The target was a bacterial NAD(P)-binding domain-containing protein.

Target sequence: MSKFVITGAAGNVSKPLTEILLSKGHKVTVVGRNPANLTQLVKQGATAAIGDLADAEFLSRTFKGADGVYLMLPPSWDKPDLKKLGTDLGKVFTTAIRAAQIKNVVFLSSYGAHRLHDAGAISGMGLTEVELNTLEGVNVLHLRAGYFYTNLLLSINLIKEQGIMGNMFNIPAGTFTVVDPNDIAVAAADALIHQNFKGHSFQYVVSDESGTDEIAFVIGREIGIPDLKWVKFPAADLKNVLLKYGFEQGAANDYVEMFTTLDSGLLFEDYVAGGHKASGTSIEQFAKTFAKAYKQI

Starting binder sequence: DEVEKLKKIVEKMQSGDENLEELIVEFAKVFNRYIDEHPDDDHVKKLIKLLIDLQLASPDDMPEIFEYVLEVLEEIEEKREKK

In silico complex, binder last:
């Protein structure tokens, strides 16, 4: 029996991760801002810790006595500079980890985090990796997750209204690294339980390798729209939309940079060069889940 | 009333007892109807900003983003009560 602290409230990775750890008889503390989001996990046997991930003193008290911690970055909607945010939160985490004498850390990172300067919001995650890698005598594993399947569910209304899928990028077949959040939770649980990572390392967590046209085809077949297409929207319009709705100019620039670099294929270069292979929930399996949600609405 | 429907959907998300993917889709449908009716409302702009951030953020960010959404929906209701 080990003790773990899981940040990220009851999110799509943090919830199944907590459930796995509890089912195996471990003690789990779950961190979130709002106790209402943690109620179900507490009913399952978790302990809630209510606080802010930017509060190093709160984190150090919460981490104390844990055998391992799982870290992620909170939402950034109100921040003017997402790269600086990544560095600043990384320093908060390292301060808390040192103060609590934690020896094992799993961090939810991203594909493309190797690009510290030109991948926008993803570079922010890479800068958090850089800060965590300053920890001496601490085993740190960065889970570089692919593009989340659950983000595709946001296209359901677009399909129903316009008969298309789309985003500000178009990715060729075989290069789009996609992931089911449950596959990330399994990888994180395995790492926390077995603690067989030493020093500072990273691992890609990718469920399938696909393409945006292939995703539209597979999903279209499952929902009865065999000609469903993926459409790339102009990236130039994104910045204006973000500024219109009150995003800071620096954050808007970071998001445009992220999508531009994603569209160019540069976010996948390290994954491809390393010969990594996908393992987990296929896009075909996810399309069945997508179709179920699509038909219920 | 779309505001009340949106609050109920968020509360169901917080309970964790129902399928999150289906709730996200239902929220988007009701929300799109609401914003078509109130395009110039400052609270609507806050809600749109939060939903843009949801599309840009990790799925682990969803509970916190919907906490902010609930706060804005409650502000809308408070404004109605002061009329």
């Amino acid at each position: 029996m080990s003790k773990f602290v899981i940040t990220g409230a009851a999110g799509n990775v943090s919830k199944p991760l907590t459930e796995i750890l509890l089912s195996k008889g471990h003690k789990v503390t779950v961190v979130g801002r709002n106790p209402a989001n943690l109620t179900q996990l507490v009913k399952q046997g978790a302990t809630a810790a209510i606080g802010d991930l930017a509060d190093a003193e709160f984190l150090s008290r919460t981490f104390k006595g844990a055998d391992g911690v799982y870290l992620m970055l909170p939402p950034s909607w109100d921040k003017p500079d997402l790269k600086k945010l990544g560095t600043d939160l990384g320093k908060v985490f390292t301060t808390a980890i040192r103060a609590a004498q934690i020896k094992n850390v799993v961090f939810l990172s991203s594909y493309g985090a190797h690009r510290l300067h030109d991948a926008g919001a993803i570079s922010g995650m890479g800068l958090t990796e850089v800060e965590l890698n300053t920890l001496e005598g601490v085993n740190v594993l960065h889970l570089r997750a692919g593009y989340f399947y659950t983000n595709l569910l946001l296209s359901i209304n677009l399909i129903k209204e316009q008969g298309i899928m789309g985003n500000m990028f178009n990715i060729p077949a075989g290069t789009f690294t996609v992931v089911d959040p449950n596959d990330i939770a399994v990888a994180a649980a395995d790492a926390l339980i077995h603690q067989n990572f030493k020093g500072h390392s990273f691992q890609y967590v990718v469920s399938d390798e696909s393409g945006t046209d292939e995703i539209a085809f597979v999903i279209g077949r499952e929902i009865g729209i065999p000609d469903l297409k993926w459409v790339k929207f102009p990236a130039a319009d994104l910045k204006n939309v973000l500024l219109k709705y009150g995003f800071e100019q620096g954050a808007a620039n970071d998001y445009v940079e992220m999508f531009t670099t994603l569209d160019s294929g540069l976010l996948f270069e390290d994954y491809v060069a390393g010969g990594h292979k996908a393992s987990g929930t296929s896009i075909e399996q996810f399309a069945k889940t997508f179709a179920k949600a699509y038909k219920q609405i | 009333d779309e505001v009340e429907k949106l609050k109920k959907i968020v509360e169901k998300m917080q309970s964790g007892d129902e399928n999150l993917e289906e709730l996200i889709v239902e929220f988007a449908k009701v929300f799109n109807r609401y914003i078509d009716e109130h395009p110039d409302d400052d609270h609507v702009k806050k809600l749109i900003k939060l939903l843009i951030d949801l599309q840009l953020a990790s799925p682990d960010d969803m509970p916190e983003i919907f906490e902010y959404v609930l706060e804005v929906l409650e502000e809308i209701e408070e404004k109605r009560e002061k009329k």

All structures and effects described here were predicted by models, and none was measured in an experiment.

## Candidate 1

The binder mutations E22→Y + D60→Q were predicted to be neutral, and the starting design remained the reference. In helix 2, Y22 lay against target Q296 and I297 but lacked the glutamate's hydrogen bond to Q296. Loop residue D60 had hydrogen-bonded to the target's N12–S14 backbone and its S14 and Y70 side chains, whereas Q60 found no stable partner. The contacts did not explain why this loss was tolerated.

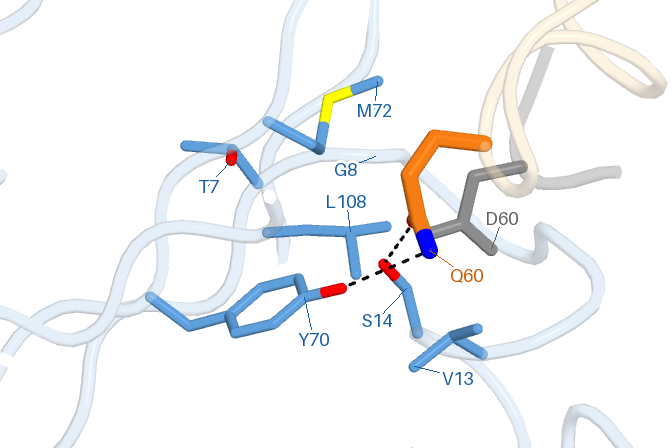
D60→Q near target V13, S14 and Y70, with the old side chain gray, the new one orange and target residues blue. The close-ups each come from a single predicted structure, whose polar contacts are dashed; only those that persist from model to model count as bonds in the text.

## Candidate 2

With E22→Y + K45→E, predicted affinity decreased sharply. K45, in helix 3, had rested against target Y245, but the variant could not be placed reliably. Since Y22 had appeared in a neutral candidate, suspicion fell on E45, though its effect was not isolated.

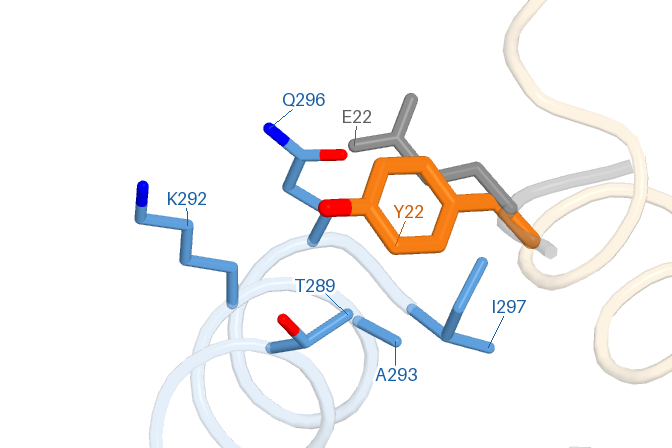
E22→Y near target A293, Q296 and I297.

## Candidate 3

E21→Y + E22→V was predicted to bind much more tightly and became the reference. E21 had touched only target L153; Y21 reached T150, L153 and L154 and hydrogen-bonded to N12. V22 gave up the hydrogen bond to target Q296 but fitted against A293, Q296 and I297. These largely nonpolar patches probably suited a ring and a small hydrophobic group better than carboxylates.

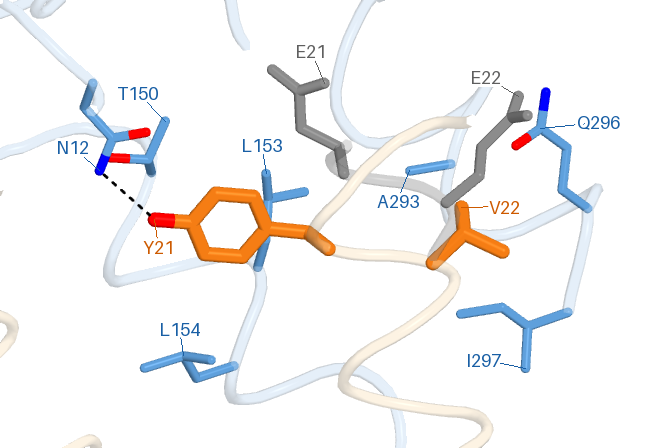
E21→Y + E22→V with target N12, T150, L153, L154, A293, Q296 and I297.

## Candidate 4

The predicted effect of D61→G + E64→Q was strongly negative. Loop residue D61 had touched target G8, while G61 only grazed M72 and P75. In helix 4, Q64 stayed against target R33 and P75 but could not form the salt bridge to R33. Lost charge pairing or a looser loop may have been responsible.

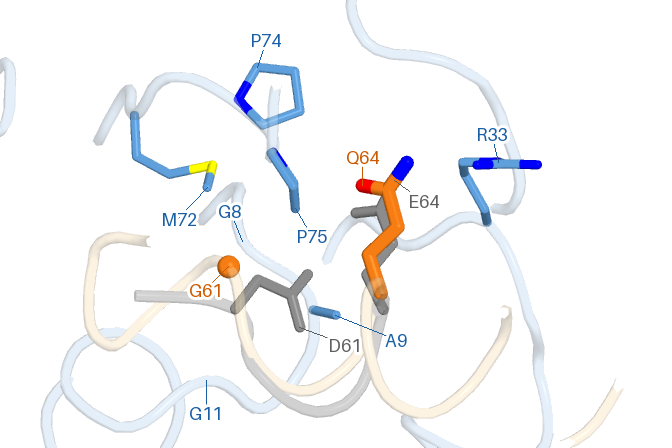
D61→G + E64→Q near target G8, R33, M72 and P75.

## Candidate 5

K29→N + K46→M was expected to hurt considerably. N29, in helix 2, turned a contact with target N157 into a hydrogen bond, and M46, in helix 3, still met target W77. Neither explained the decline, although binder D60 lost its backbone-to-backbone hydrogen bond with target N12.

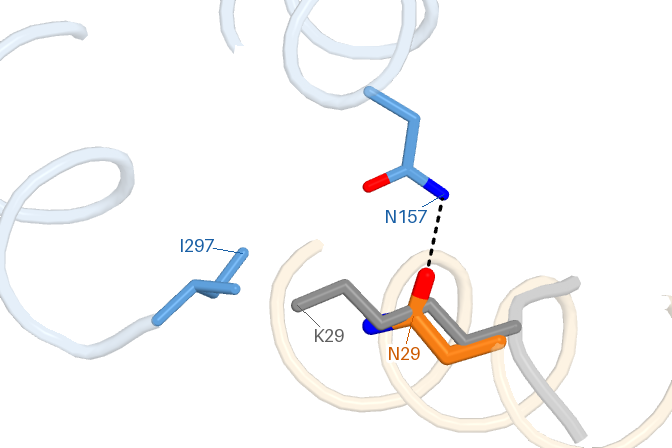
K29→N beside target N157 and I297.

## Candidate 6

Predicted affinity fell steeply with K29→R + E67→Y. R29 added target I297 to the existing N157 contact. E67, in helix 4, had formed a salt bridge with target R33 and a hydrogen bond with N37, but Y67 retained only a contact with N34. An acid probably suited this polar patch better than a ring.

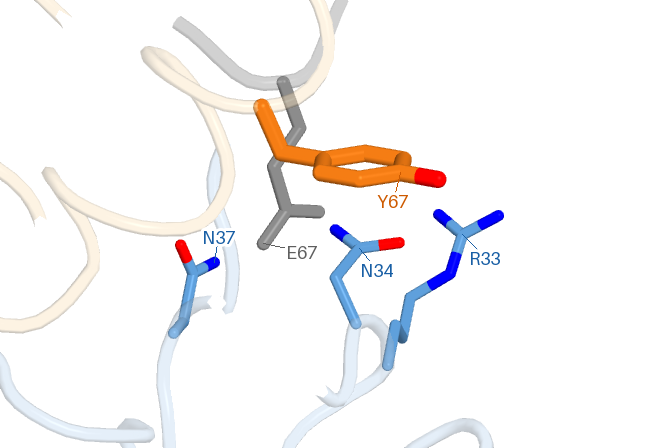
E67→Y near target R33, N34 and N37.

## Candidate 7

K49→Y + M62→V was predicted to be deleterious. In helix 3, K49 had run along target W77 and Y245–F247, hydrogen-bonding to the G246 backbone. Y49 bonded to the W77 backbone instead and lost Y245, suggesting a poorer fit. Position 62, in helix 4, remained marginal to the interface.

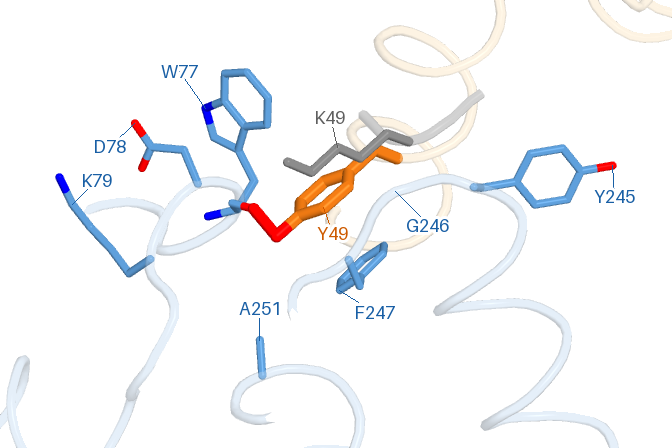
K49→Y among target W77, Y245, G246 and F247.

## Candidate 8

The binder with Y21→W + A28→Y was predicted to bind far more weakly. W21 lost the tyrosine's hydrogen bond to target N12 and its contact with L154. Further along helix 2, Y28 met L154, where alanine had only brushed N157. The extra bulk apparently could not replace what Y21 had supplied.

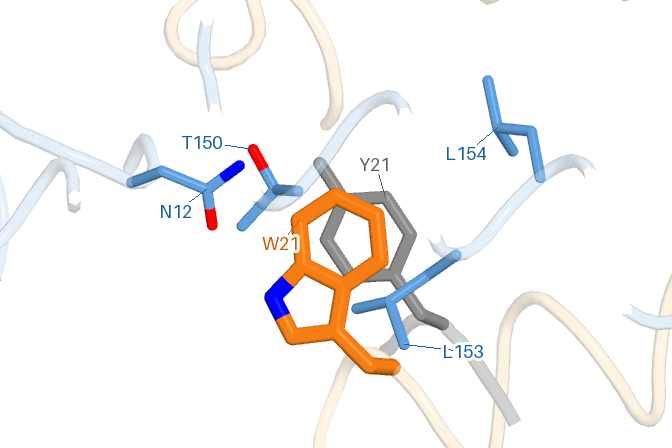
Y21→W with target N12, T150, L153 and L154.

## Candidate 9

For M62→L + E64→I, the predicted effect was negative. L62, like the methionine, scarcely reached the target. I64 kept target P75 but lost R33 altogether. As with Q64, removing the acid removed the salt bridge, a plausible shared cost.

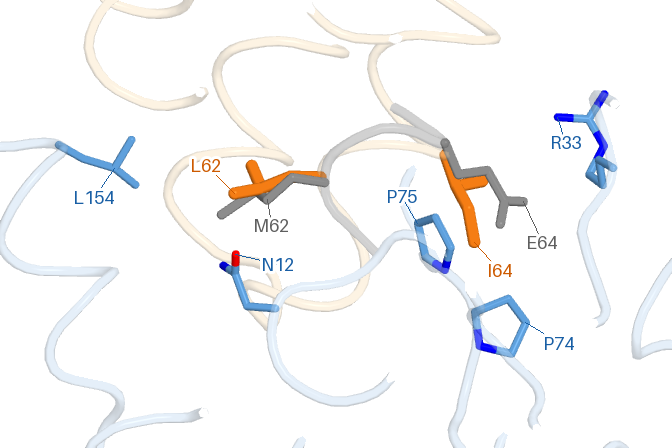
M62→L + E64→I near target N12, R33 and P75.

## Candidate 10

D60→Q + E64→G was predicted to be highly deleterious. No dependable binding geometry emerged once D60's grip on the target's G11–V13 stretch and E64's salt bridge to target R33 were both removed. Q60 had been tolerated in candidate 1, so the loss of E64, or the double loss, seemed the likelier cause.

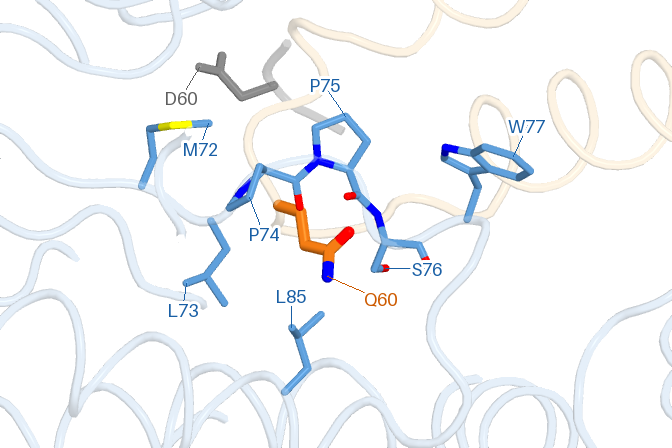
D60→Q, with the variant laid onto the earlier pose, near target M72–W77.

## Candidate 11

Predicted affinity increased with Q55→K + P59→G, and this candidate became the reference. Position 55, in helix 3, only skimmed target L154 before and after. Loop residue P59 had made little contact, whereas the G59 backbone hydrogen-bonded to target N12, and neighbouring D60 regained hydrogen bonds to target S14 and Y70. Glycine's flexibility may have let the loop settle, though K55 could also have contributed.

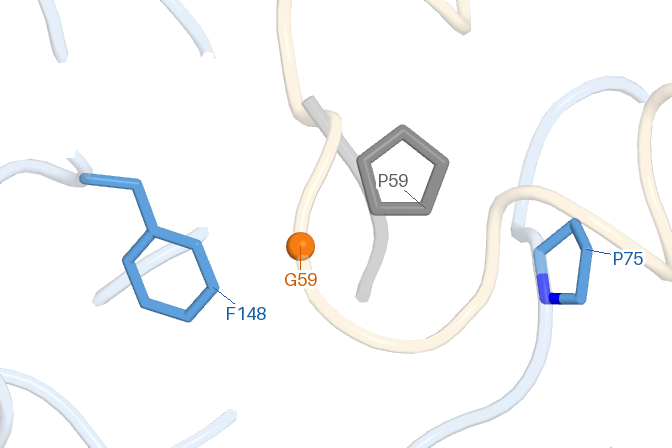
P59→G near target P75 and F148.

## Candidate 12

L56→G + D61→P was expected to hurt badly. L56, in helix 3, had nestled among target L238, L242, Y255 and F259; glycine left just a faint contact with Y255. P61 also lost the aspartate's contacts with target P74 and P75. Emptying a hydrophobic pocket and stiffening the loop were both plausible costs.

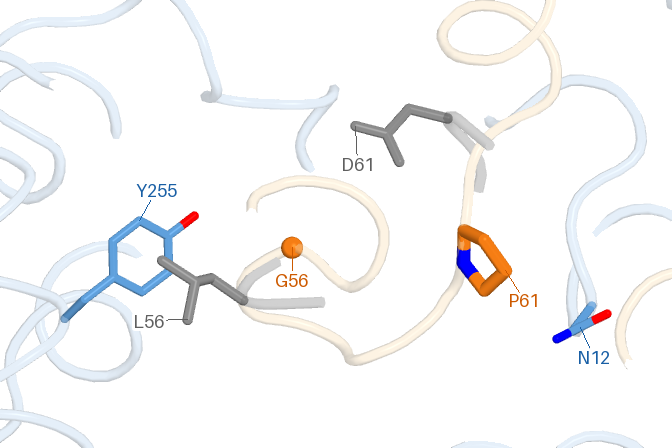
L56→G + D61→P near target N12 and Y255, with the old binder laid onto the new pose.

## Candidate 13

Much weaker binding was predicted for N19→L + K45→R. Loop position 19 hardly reached target Q296, and position 45 hardly reached Y245, with either side chain. Elsewhere, binder S58 lost its hydrogen bond to target N151, but the contacts offered no clear explanation.

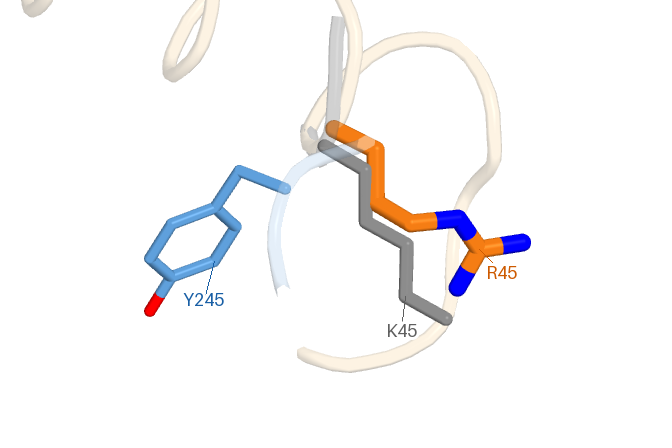
K45→R beside target Y245.

## Candidate 14

I48→A + K55→I lowered predicted affinity. In helix 3, A48 still touched target Y245, presumably covering less of the ring than isoleucine had. I55 made no better contact with target L154 than lysine, so its hydrophobicity seemed to offer little in return.

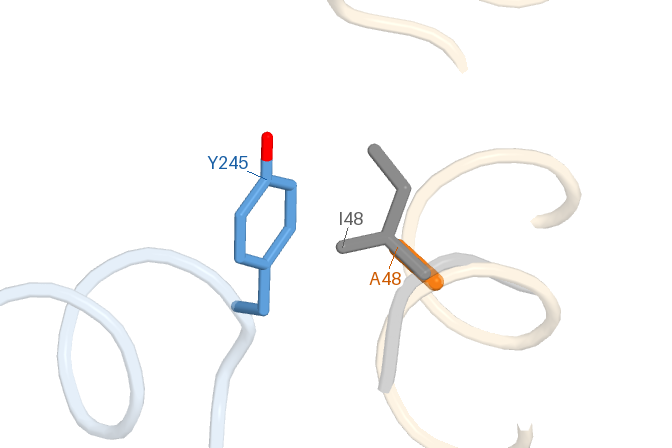
I48→A beside target Y245.

## Candidate 15

The predicted effect of Y21→D + D60→F was severely negative. D21 touched only target L153, as the original glutamate had. F60 met target M125 but lost the aspartate's hydrogen bonds to N12–S14 and Y70, and the binder shifted position. A phenyl ring could not accept those bonds, and the aspartate probably covered the leucine patch poorly.

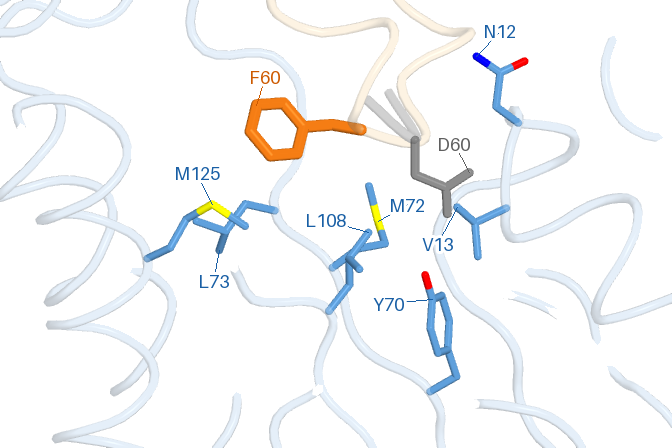
D60→F near target N12, V13, Y70 and M125.

## Candidate 16

K29→L + S58→R was predicted to weaken binding greatly. L29 made fuller contact with target N157 and I297. Loop residue S58 had hydrogen-bonded to target N151, while R58 reached the S109 backbone, M125 and F148. Binder Y21, V22 and L56 all lost contacts, suggesting that the new ones came at the expense of the overall fit.

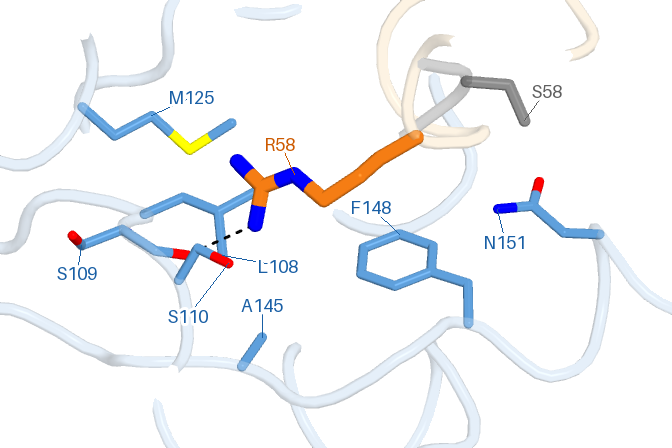
S58→R among target S109, M125, F148 and N151.

## Candidate 17

Q14→E + K49→R was predicted to be very deleterious. Q14, in helix 1, had touched target A36, and K49 had lain against W77, G246 and F247. The variant's placement was too uncertain to interpret, although both replacements tried for K49 had now accompanied declines.

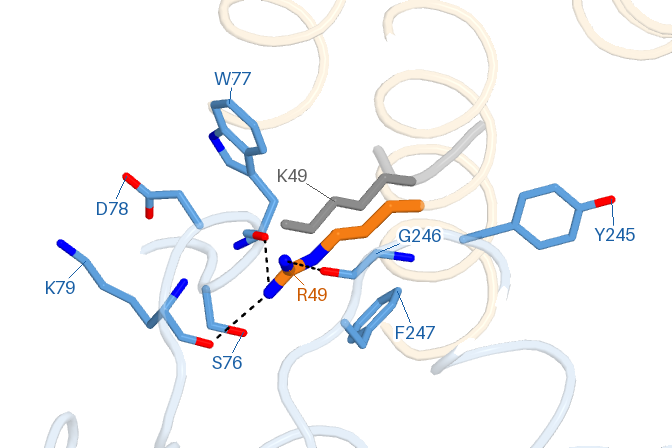
K49→R near target W77, G246 and F247.

## What the predictions favored

Candidate 11, carrying E21→Y + E22→V + Q55→K + P59→G, was the best design and was predicted to bind much more tightly than the starting one.

Final binder sequence: DEVEKLKKIVEKMQSGDENLYVLIVEFAKVFNRYIDEHPDDDHVKKLIKLLIDLKLASGDDMPEIFEYVLEVLEEIEEKREKK

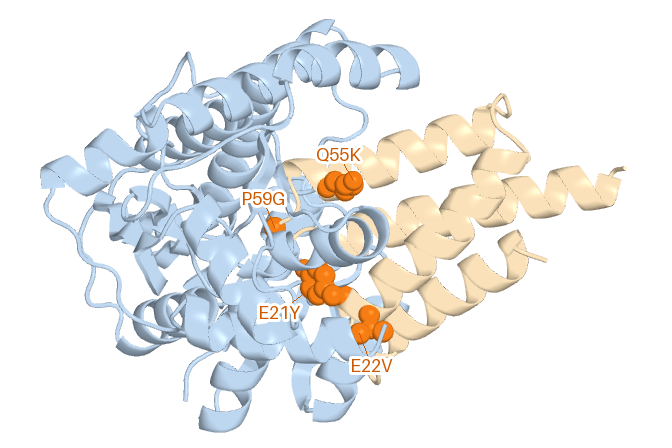
The final complex, with the target pale blue, the binder pale orange and side chains that differ from the start as orange spheres.

Because mutations came in pairs, each positional preference remained an inference. On binder helix 2, the predictions favored tyrosine at 21, covering target L153 and L154 while bonding to N12, and compact hydrophobic residues at 22 and 25, near target I297. On helix 3, they favored I48 and I52 against target Y245, lysine at 49 between target W77 and G246, and leucine at 56 in the pocket lined by target L238, L242, Y255 and F259.

The rest of the interface called for polar chemistry. Small S58 and flexible G59 bonded to target N151 and N12, and D60 engaged the target's N12–S14 backbone, although glutamine there was once tolerated. On helix 4, the acids E64, E67 and E71 paired with target R33.

The changes to avoid, on these predictions, were acids at 21, loss of the acids at 64 or 67, smaller side chains at 48 or 56, and bulky ones at 58 or 60. A new contact or hydrogen bond alone was no reliable sign of tighter predicted binding.